The target is a chemotaxis phosphatase CheX-like domain-containing protein from a Deltaproteobacteria bacterium.

Target sequence: MSAVETQDILNRILSLFTNFAKLELDSFDISEEKKIYVDSLPVLFDEVFKDGIAVRFELYLPQPVYILALISKEAIYEISDRMGVALNPDFEQVRIDENALSFTVELINLMTASVADKYARKYNRRVIYSPPKVIRHIFSPNIIQGIEIRNRMANIVSYEFNFTQPNSSLKMLLIY

Starting minibinder sequence: NVDYKNLTVIKFIRLTEDEAKTKTREEFKKRGEKVAEKWSKREGVRLKLTEFSVAEVQGKPFLVLILKAQ

Structure prediction before any mutation:
């Protein structure tokens, strides 16, 4: 399965984070043509994401495509601040506020819907995908248990977005 | 284990309007080469700056760098 056209995915992600979530982007990168054994996937998880979350999706294609989105705690709260998300009174006492988490997962779901739509247009067929799987501890062994790739060797395209606050980052991995 | 022999990285760096107007091509090249060096260390593969330009993305200037594995 070839990757969805990179520019269309990029434009949707930029629209979500600059127009809808009102974030300012400091930099972003696209990395292509990497291959990795699935068991080694955590080598791609930068330390900035250690206190954040991951959200995993499966696109239901003949050869499955997975999306793994990593977002730093700093980005979760920058998004919440910009969007006026009402935080619980105890938000400073928990790892991640549940309202901030819920809003962030919805944004990532919208990003995934855009990727699924590009695959649907590319292959002229509807693409159904899984509900979001939220993974609160990204260095847990559980992060790779749901990824089923032939011969356990995956192709990776990654998108990394760095916002204006320090360590405010999002990374999306297309795994196929 | 990872295989990065064909890795391509496209990096966009936000510029201020002043930087976009006043920095020279050689200054952007030097900045791009430093970025390639940092990415090479991060990824464990030698990356070289092969192209660079200034482009507008959503009305804002960005330095665009293309880094390729050697």
């Amino acid at each position: 399965m070839s990757a969805v056209e990179t520019q269309d995915i990029l434009n949707r992600i930029l629209s979500l984070f600059t127009n809808f979530a009102k974030l300012e982007l400091d930099s972003f990168d696209i990395s292509e043509e990497k291959k990795i054994y699935v068991d080694s996937l955590p080598v791609l998880f930068d330390e900035v994401f250690k206190d954040g979350i991951a959200v995993r999706f499966e696109l239901y294609l003949p050869q499955p495509v997975y999306i793994l989105a990593l977002i730093s705690k700093e980005a979760i709260y920058e998004i919440s601040d910009r969007m006026g998300v009402a935080l619980n009174p105890d938000f400073e006492q928990v790892r991640i506020d549940e309202n901030a988490l819920s809003f962030t997962v919805e944004l990532i779901n919208l990003m995934t819907a855009s990727v699924a739509d590009k695959y649907a247009r590319k292959y002229n067929r509807r693409v159904i995908y899984s509900p979001p799987k939220v993974i609160r501890h990204i260095f847990s062994p559980n992060i790779i248990q749901g990824i089923e790739i032939r011969n356990r060797m995956a192709n990776i395209v990654s998108y990394e977005f760095n916002f204006t606050q320090p360590n405010s980052s999002l990374k999306m991995l297309l795994i196929y | 284990n990872v295989d990065y022999k064909n890795l391509t990285v496209i990096k966009f760096i936000r510029l201020t309007e002043d930087e976009a107007k006043t920095k020279t091509r050689e200054e952007f090249k030097k900045r791009g080469e430093k970025v390639a060096e940092k990415w090479s260390k991060r990824e464990g593969v030698r990356l070289k700056l092969t192209e660079f330009s200034v482009a507008e993305v959503q009305g804002k200037p960005f330095l665009v760098l293309i880094l390729k594995a050697q």

All structures and binding effects here are model predictions, and experiments might show something different.

## Candidate 1: R14E

Binder Arg14, in the first strand, lies against target Asp26 and shares a backbone hydrogen bond with it. With R14E, predicted affinity is much lower, and the starting design remains the baseline. The candidate cannot be placed reliably on the target, possibly because glutamate is repelled by the target's acidic Glu24 and Asp26.

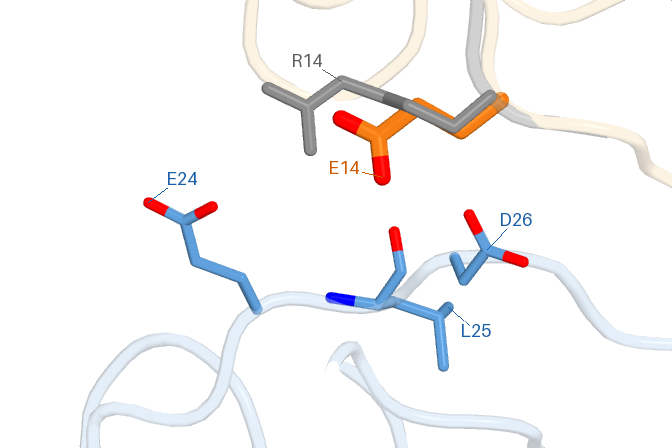
R14E is laid onto the earlier pose, with the old side chain gray, the new one orange, and target Glu24, Leu25 and Asp26 blue. Dashes in these pictures mark polar contacts in a single prediction; the description keeps to bonds found in a majority of the models.

## Candidate 2: V2I/Y4N/K11H

Binder Val2 and Tyr4, in the N-terminal loop, touch target Ile36 and Lys34 respectively, while Lys11 forms a salt bridge with target Asp29. The modelled interface improves, making V2I/Y4N/K11H the baseline.

Ile2 reaches target Lys34, Ile36 and Val43, Asn4 only grazes Lys34, and His11 rests on Asp29 without the bridge. Elsewhere, binder Glu43 pairs with target Lys34, Val57 meets target Phe28, and Arg14 hydrogen-bonds to the backbone of target Leu25. Broader hydrophobic packing may help, but the three effects cannot be separated here.

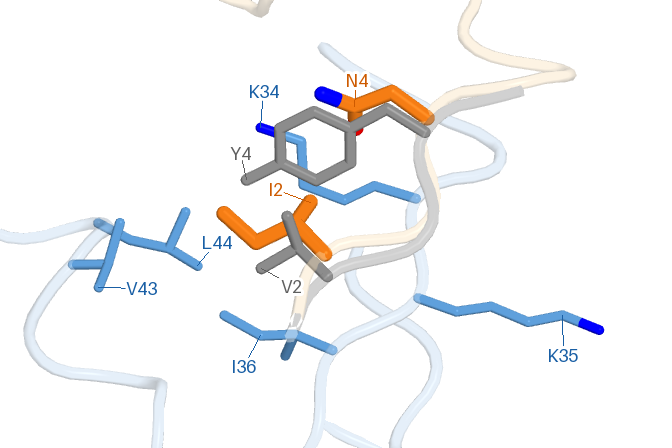
V2I and Y4N are shown with target Lys34, Ile36 and Val43.

## Candidate 3: I13Q

Ile13, in the binder's first strand, only brushes target Asp26 and Ser27. I13Q comes out ahead in the prediction and is kept. Gln13 touches them just as lightly, but binder His11 gains a hydrogen bond to target Asp29. An amide may suit these polar neighbours better than a hydrocarbon does.

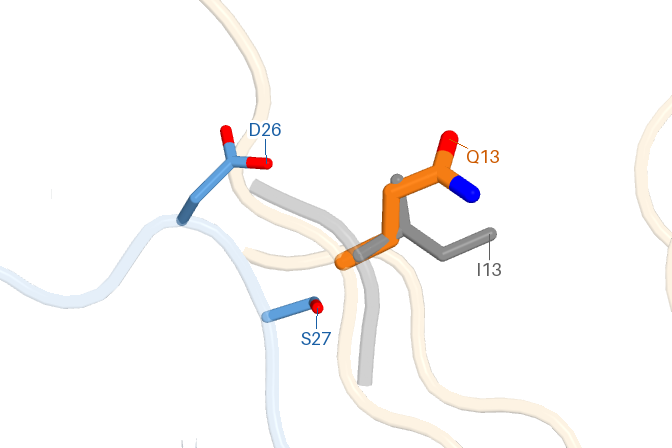
I13Q lies beside target Asp26 and Ser27.

## Candidate 4: N1H/N6G/E56T

Binder Asn1 hydrogen-bonds to target Tyr37 and Ser40, Asn6 skims target Glu32 and Glu33, and Glu56 has no lasting contact. The modelled interaction gets weaker with N1H/N6G/E56T, so the baseline stands. The new residues behave like the old, though binder Gln58 stops packing against target Thr18. No single substitution can be blamed.

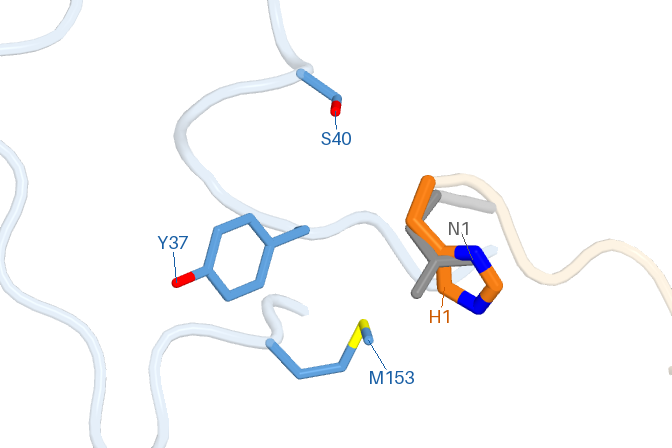
N1H appears with target Tyr37, Ser40 and Met153.

## Candidate 5: I2F/H11F/F12M

Binder Ile2 contacts target Lys34, Ile36 and Val43, His11 bonds to target Asp29, and Phe12 rests on target Leu10 and Phe28. This candidate falls far behind in the prediction and is dropped.

Phe2 shifts to target Ile36 and Tyr37, Phe11 trades Asp29 for target Ser27, and Met12 loses Leu10. Binder Asn1 also loses its hydrogen bonds. A bulky ring may displace the loop, and phenylalanine cannot supply histidine's hydrogen bond, but any of the three could contribute.

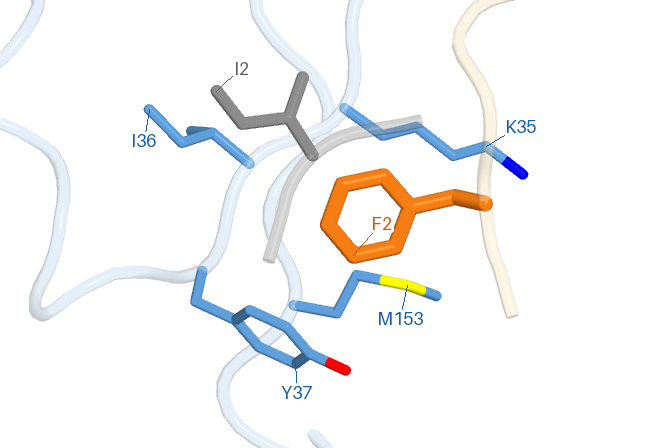
I2F is shown near target Ile36 and Tyr37, with the old binder laid onto the new pose.

## Candidate 6: A69Y

Ala69, in the binder's third strand, has no persistent contact with the target. With A69Y the modelled interface deteriorates sharply, so alanine stays. Tyr69 makes no steady contact either, and binder Gln58 loses its packing against target Thr18. The contacts explain little; perhaps the large ring disturbs the binder's fold.

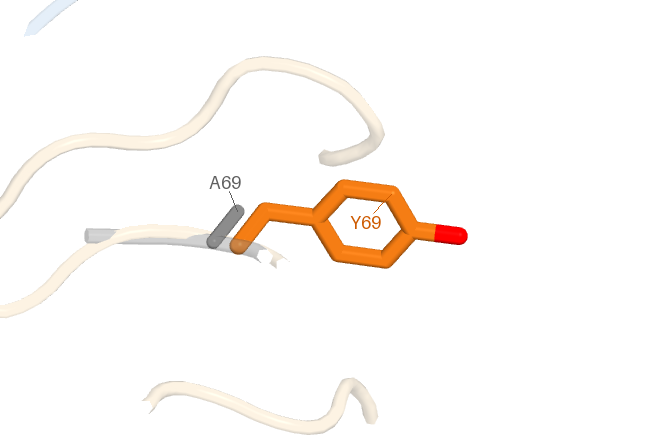
A69Y is shown with no target residue close enough to draw.

## Candidate 7: N6G/S53F

Binder Asn6 lightly touches target Glu32 and Glu33, while Ser53, in the second strand, has no steady target partner. Predicted affinity is higher with N6G/S53F, and both join the baseline.

Neither new residue adds a contact. However, binder Gln58 gives up packing against target Thr18, settles on target Leu25, and hydrogen-bonds to the target backbone at Leu23 and Leu25. The benefit may be indirect, through the positioning of the Gln58 loop.

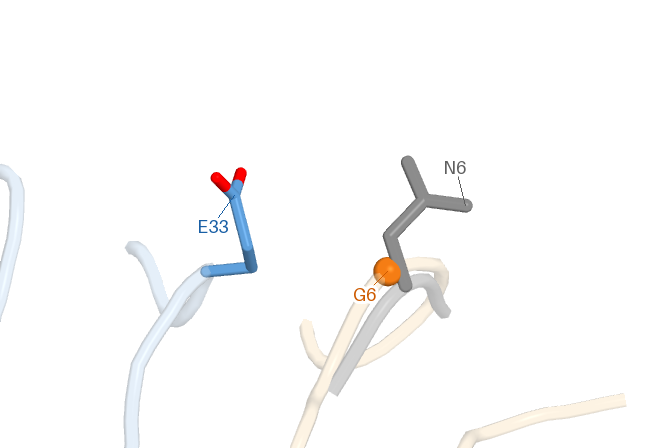
N6G sits near target Glu33.

## Candidate 8: I2L/F12M

Binder Ile2 now nestles against target Ile36 and Val43, and Phe12 against target Leu10 and Phe28. I2L/F12M makes the modelled interaction much weaker and is discarded.

Leu2 contacts target Lys35, Ile36, Tyr37 and Met153 but leaves Val43, and Met12 again misses Leu10. Binder Val57 loses target Phe28, and Gln58 exchanges its bonds to the target backbone for one to target Asn19. Both positions stay hydrophobic, which suggests that shape matters at one or both.

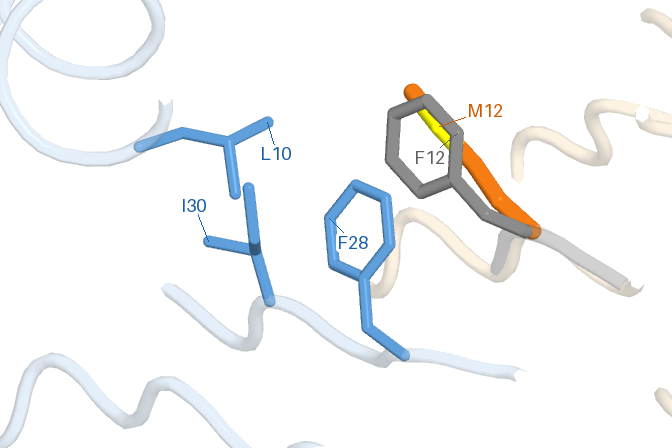
F12M is drawn with target Leu10, Phe28 and Ile30.

## Candidate 9: F12G

F12G removes the binder ring that touches target Leu10 and Phe28. Predicted affinity is about the same, and the baseline keeps Phe12. Gly12 retains the backbone hydrogen bond to Phe28. Binder Val57 and Gln58 lose packing, while Trp39 gains a hydrogen bond to target Asp29. The ring appears dispensable here, perhaps because that new bond compensates.

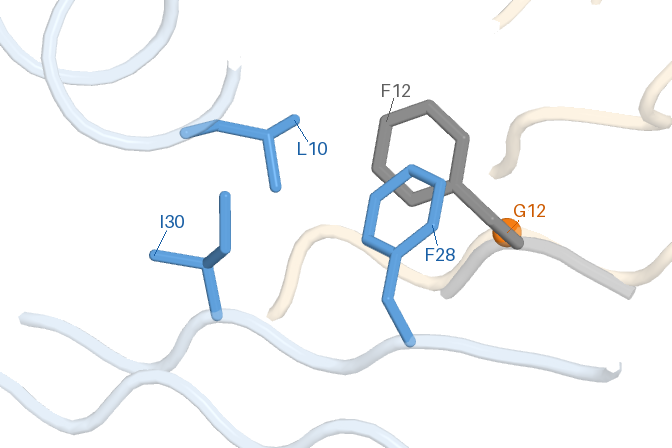
F12G is shown among target Leu10, Phe28 and Ile30.

## Candidate 10: N4Y

Binder Asn4 scarcely reaches target Lys34, and N4Y restores the starting residue. The reversion comes out far behind in the prediction and is rejected. Tyr4 leans on Lys34, but binder Gln58 loses its hold on target Leu25. This isolates Asn4 as valuable in the baseline, although its local contacts do not reveal why.

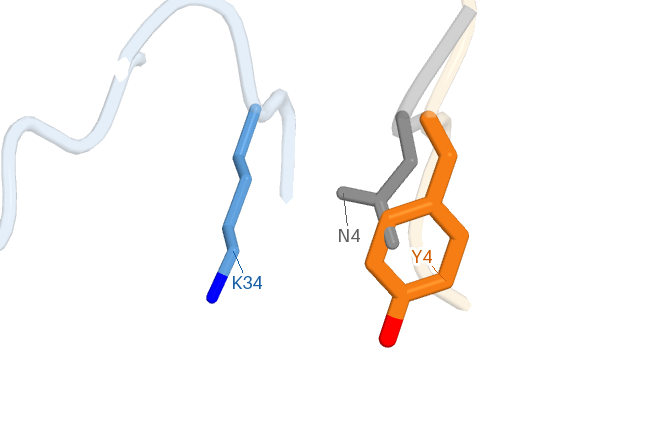
N4Y appears beside target Lys34.

## Candidate 11: W39K

Trp39, in the binder's second helix, lies against target Asp29. The modelled interface deteriorates with W39K, so tryptophan remains. Lys39 forms a salt bridge with Asp29, but binder Phe12 loses target Leu10 and Gln58 loses its bonds to the target backbone. A flexible charged chain may support the pose less well than a broad, rigid ring.

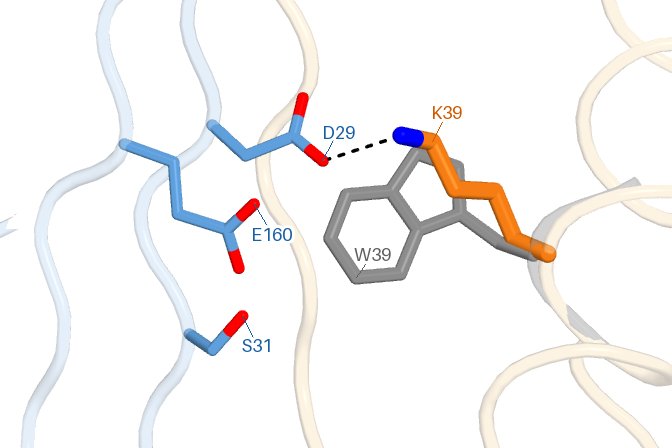
W39K is drawn with target Asp29, Ser31 and Glu160.

## Candidate 12: F12S

F12S puts a small polar group where binder Phe12 meets target Leu10 and Phe28. Predicted affinity is far lower, and the baseline holds. Ser12 keeps the backbone pairing and adds a hydrogen bond to Phe28, but loses Leu10, while binder Gln58 releases target Leu23 and Leu25. Since glycine is tolerated, losing the ring cannot be the whole explanation; the hydroxyl may distort the strand pairing.

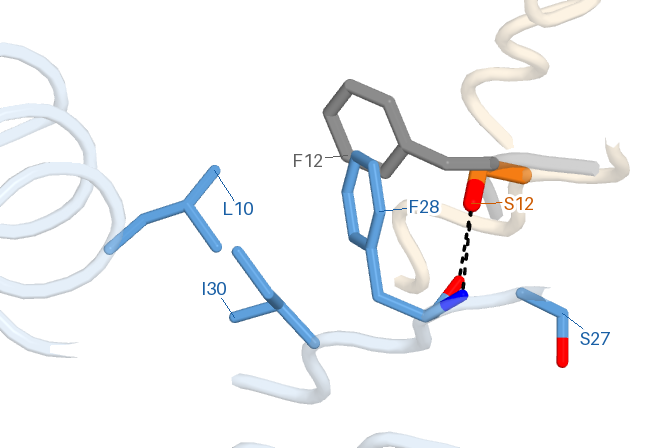
F12S lies near target Leu10, Ser27 and Phe28.

## Candidate 13: G6N/I10L

Binder Gly6 grazes target Glu32 and Glu33, and Ile10 pairs its backbone with target Ile30. G6N/I10L comes out about level in the prediction and is not adopted. Contacts are unchanged, as might be expected where side chains do little at the interface. This hints that Phe53 matters more than Gly6 in candidate 7, though neither is tested alone.

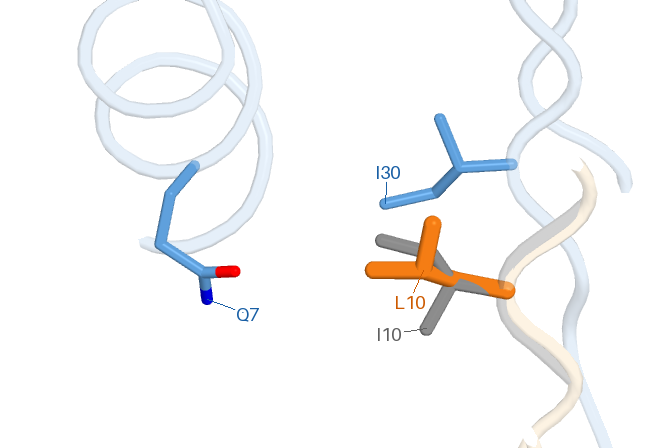
I10L is shown with target Gln7 and Ile30.

## Candidate 14: I10T

I10T alters the same binder residue, the backbone partner of target Ile30. The modelled interaction gets weaker, and Ile10 stays. Thr10 preserves the pairing, but binder Gln58 loses target Leu23 and Leu25. Given the apparent tolerance of leucine, a larger hydrophobic side chain may help seat this strand.

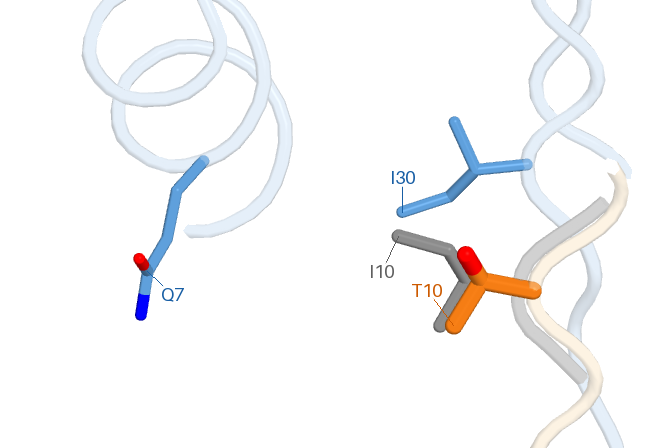
I10T appears beside target Gln7 and Ile30.

## Candidate 15: E43Q

Glu43, in the binder's second helix, forms a salt bridge with target Lys34. With E43Q, the modelled interface deteriorates greatly, and glutamate is retained. Gln43 merely brushes target Glu33, while binder Asn1, Ile2 and Asp3 lose interactions with target Tyr37, Ile36 and Lys35. Because glutamine is similar in size but neutral, the charge pair probably helps hold this end of the interface together.

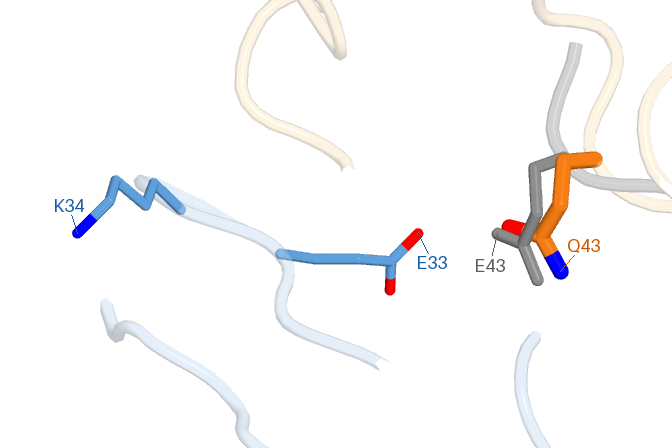
E43Q is drawn with target Glu33 and Lys34.

## Candidate 16: L7F/F12L/E43I

Binder Leu7 and Glu43 both engage target Lys34, and Phe12 touches target Leu10 and Phe28. The prediction puts L7F/F12L/E43I far behind, leaving the baseline in place. Phe7 moves to target Glu33, Leu12 misses Leu10, and Ile43 has no stable contact. The binder's N-terminal backbone pairing is again lost. The missing salt bridge could suffice, though the other substitutions may contribute.

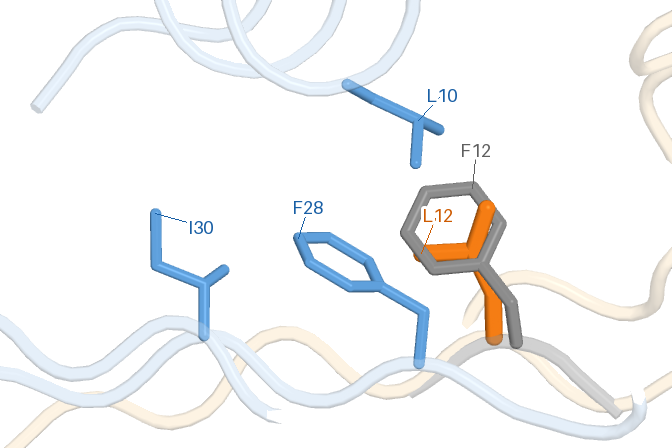
F12L sits among target Leu10, Phe28 and Ile30.

## Candidate 17: N1H/E43K/Q58H

Binder Asn1 pairs with target Tyr37, Glu43 with target Lys34, and Gln58 with target Thr18, Leu23 and Leu25. The modelled interaction gets much weaker, and none of the substitutions is kept.

His1 hardly reaches Tyr37, and His58 keeps Thr18 and meets target Leu14 but lacks the backbone bonds. Lys43 bridges to target Glu33 while approaching the like-charged target Lys171. Binder Ile2 and Asp3 also lose contacts, so the charge reversal is a plausible cause, though not an isolated one.

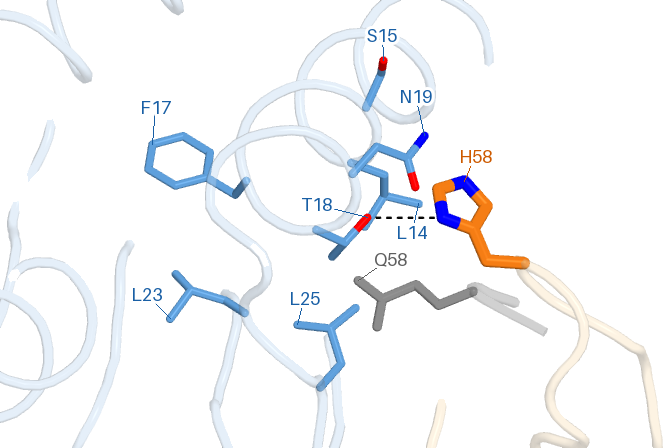
Q58H is shown with target Leu14, Thr18, Leu23 and Leu25.

## The resulting design

Candidate 7 is the best overall, carrying V2I/Y4N/N6G/K11H/I13Q/S53F. Its interface is confidently modelled, and its predicted affinity is much higher than the starting design's.

Final sequence: NIDNKGLTVIHFQRLTEDEAKTKTREEFKKRGEKVAEKWSKREGVRLKLTEFFVAEVQGKPFLVLILKAQ

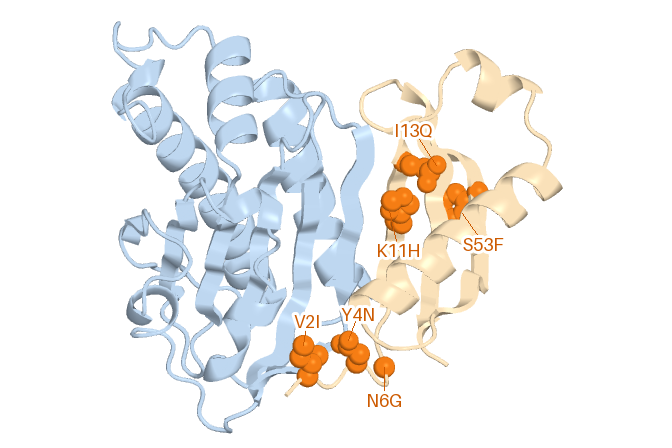
The final complex shows the target in pale blue, the binder in pale orange, and side chains that differ from the start as orange spheres.

The predictions favor a binder whose N-terminal loop and first strand pair their backbone with the target between Asp26 and Tyr37. Single substitutions support an acidic Glu43 opposite target Lys34, Arg14 near the acidic target Glu24 and Asp26, and an aromatic Trp39 against target Asp29. They also favor the binder's small polar Asn4, hydrophobic Ile10 and polar Gln13. Binder Ile2, His11 and Phe53 are supported only in combination, and Gln58's bonds to the target backbone often vanish when predicted affinity falls.

The predictions disfavor removing the negative charge at binder position 43, adding one at 14, or placing tyrosine at 4 or 69. Position 12 accepts phenylalanine or glycine but not serine, while methionine and leucine there appear only in unfavorable combinations. A new contact with this target, even a salt bridge, is not necessarily favored when existing contacts are lost with it.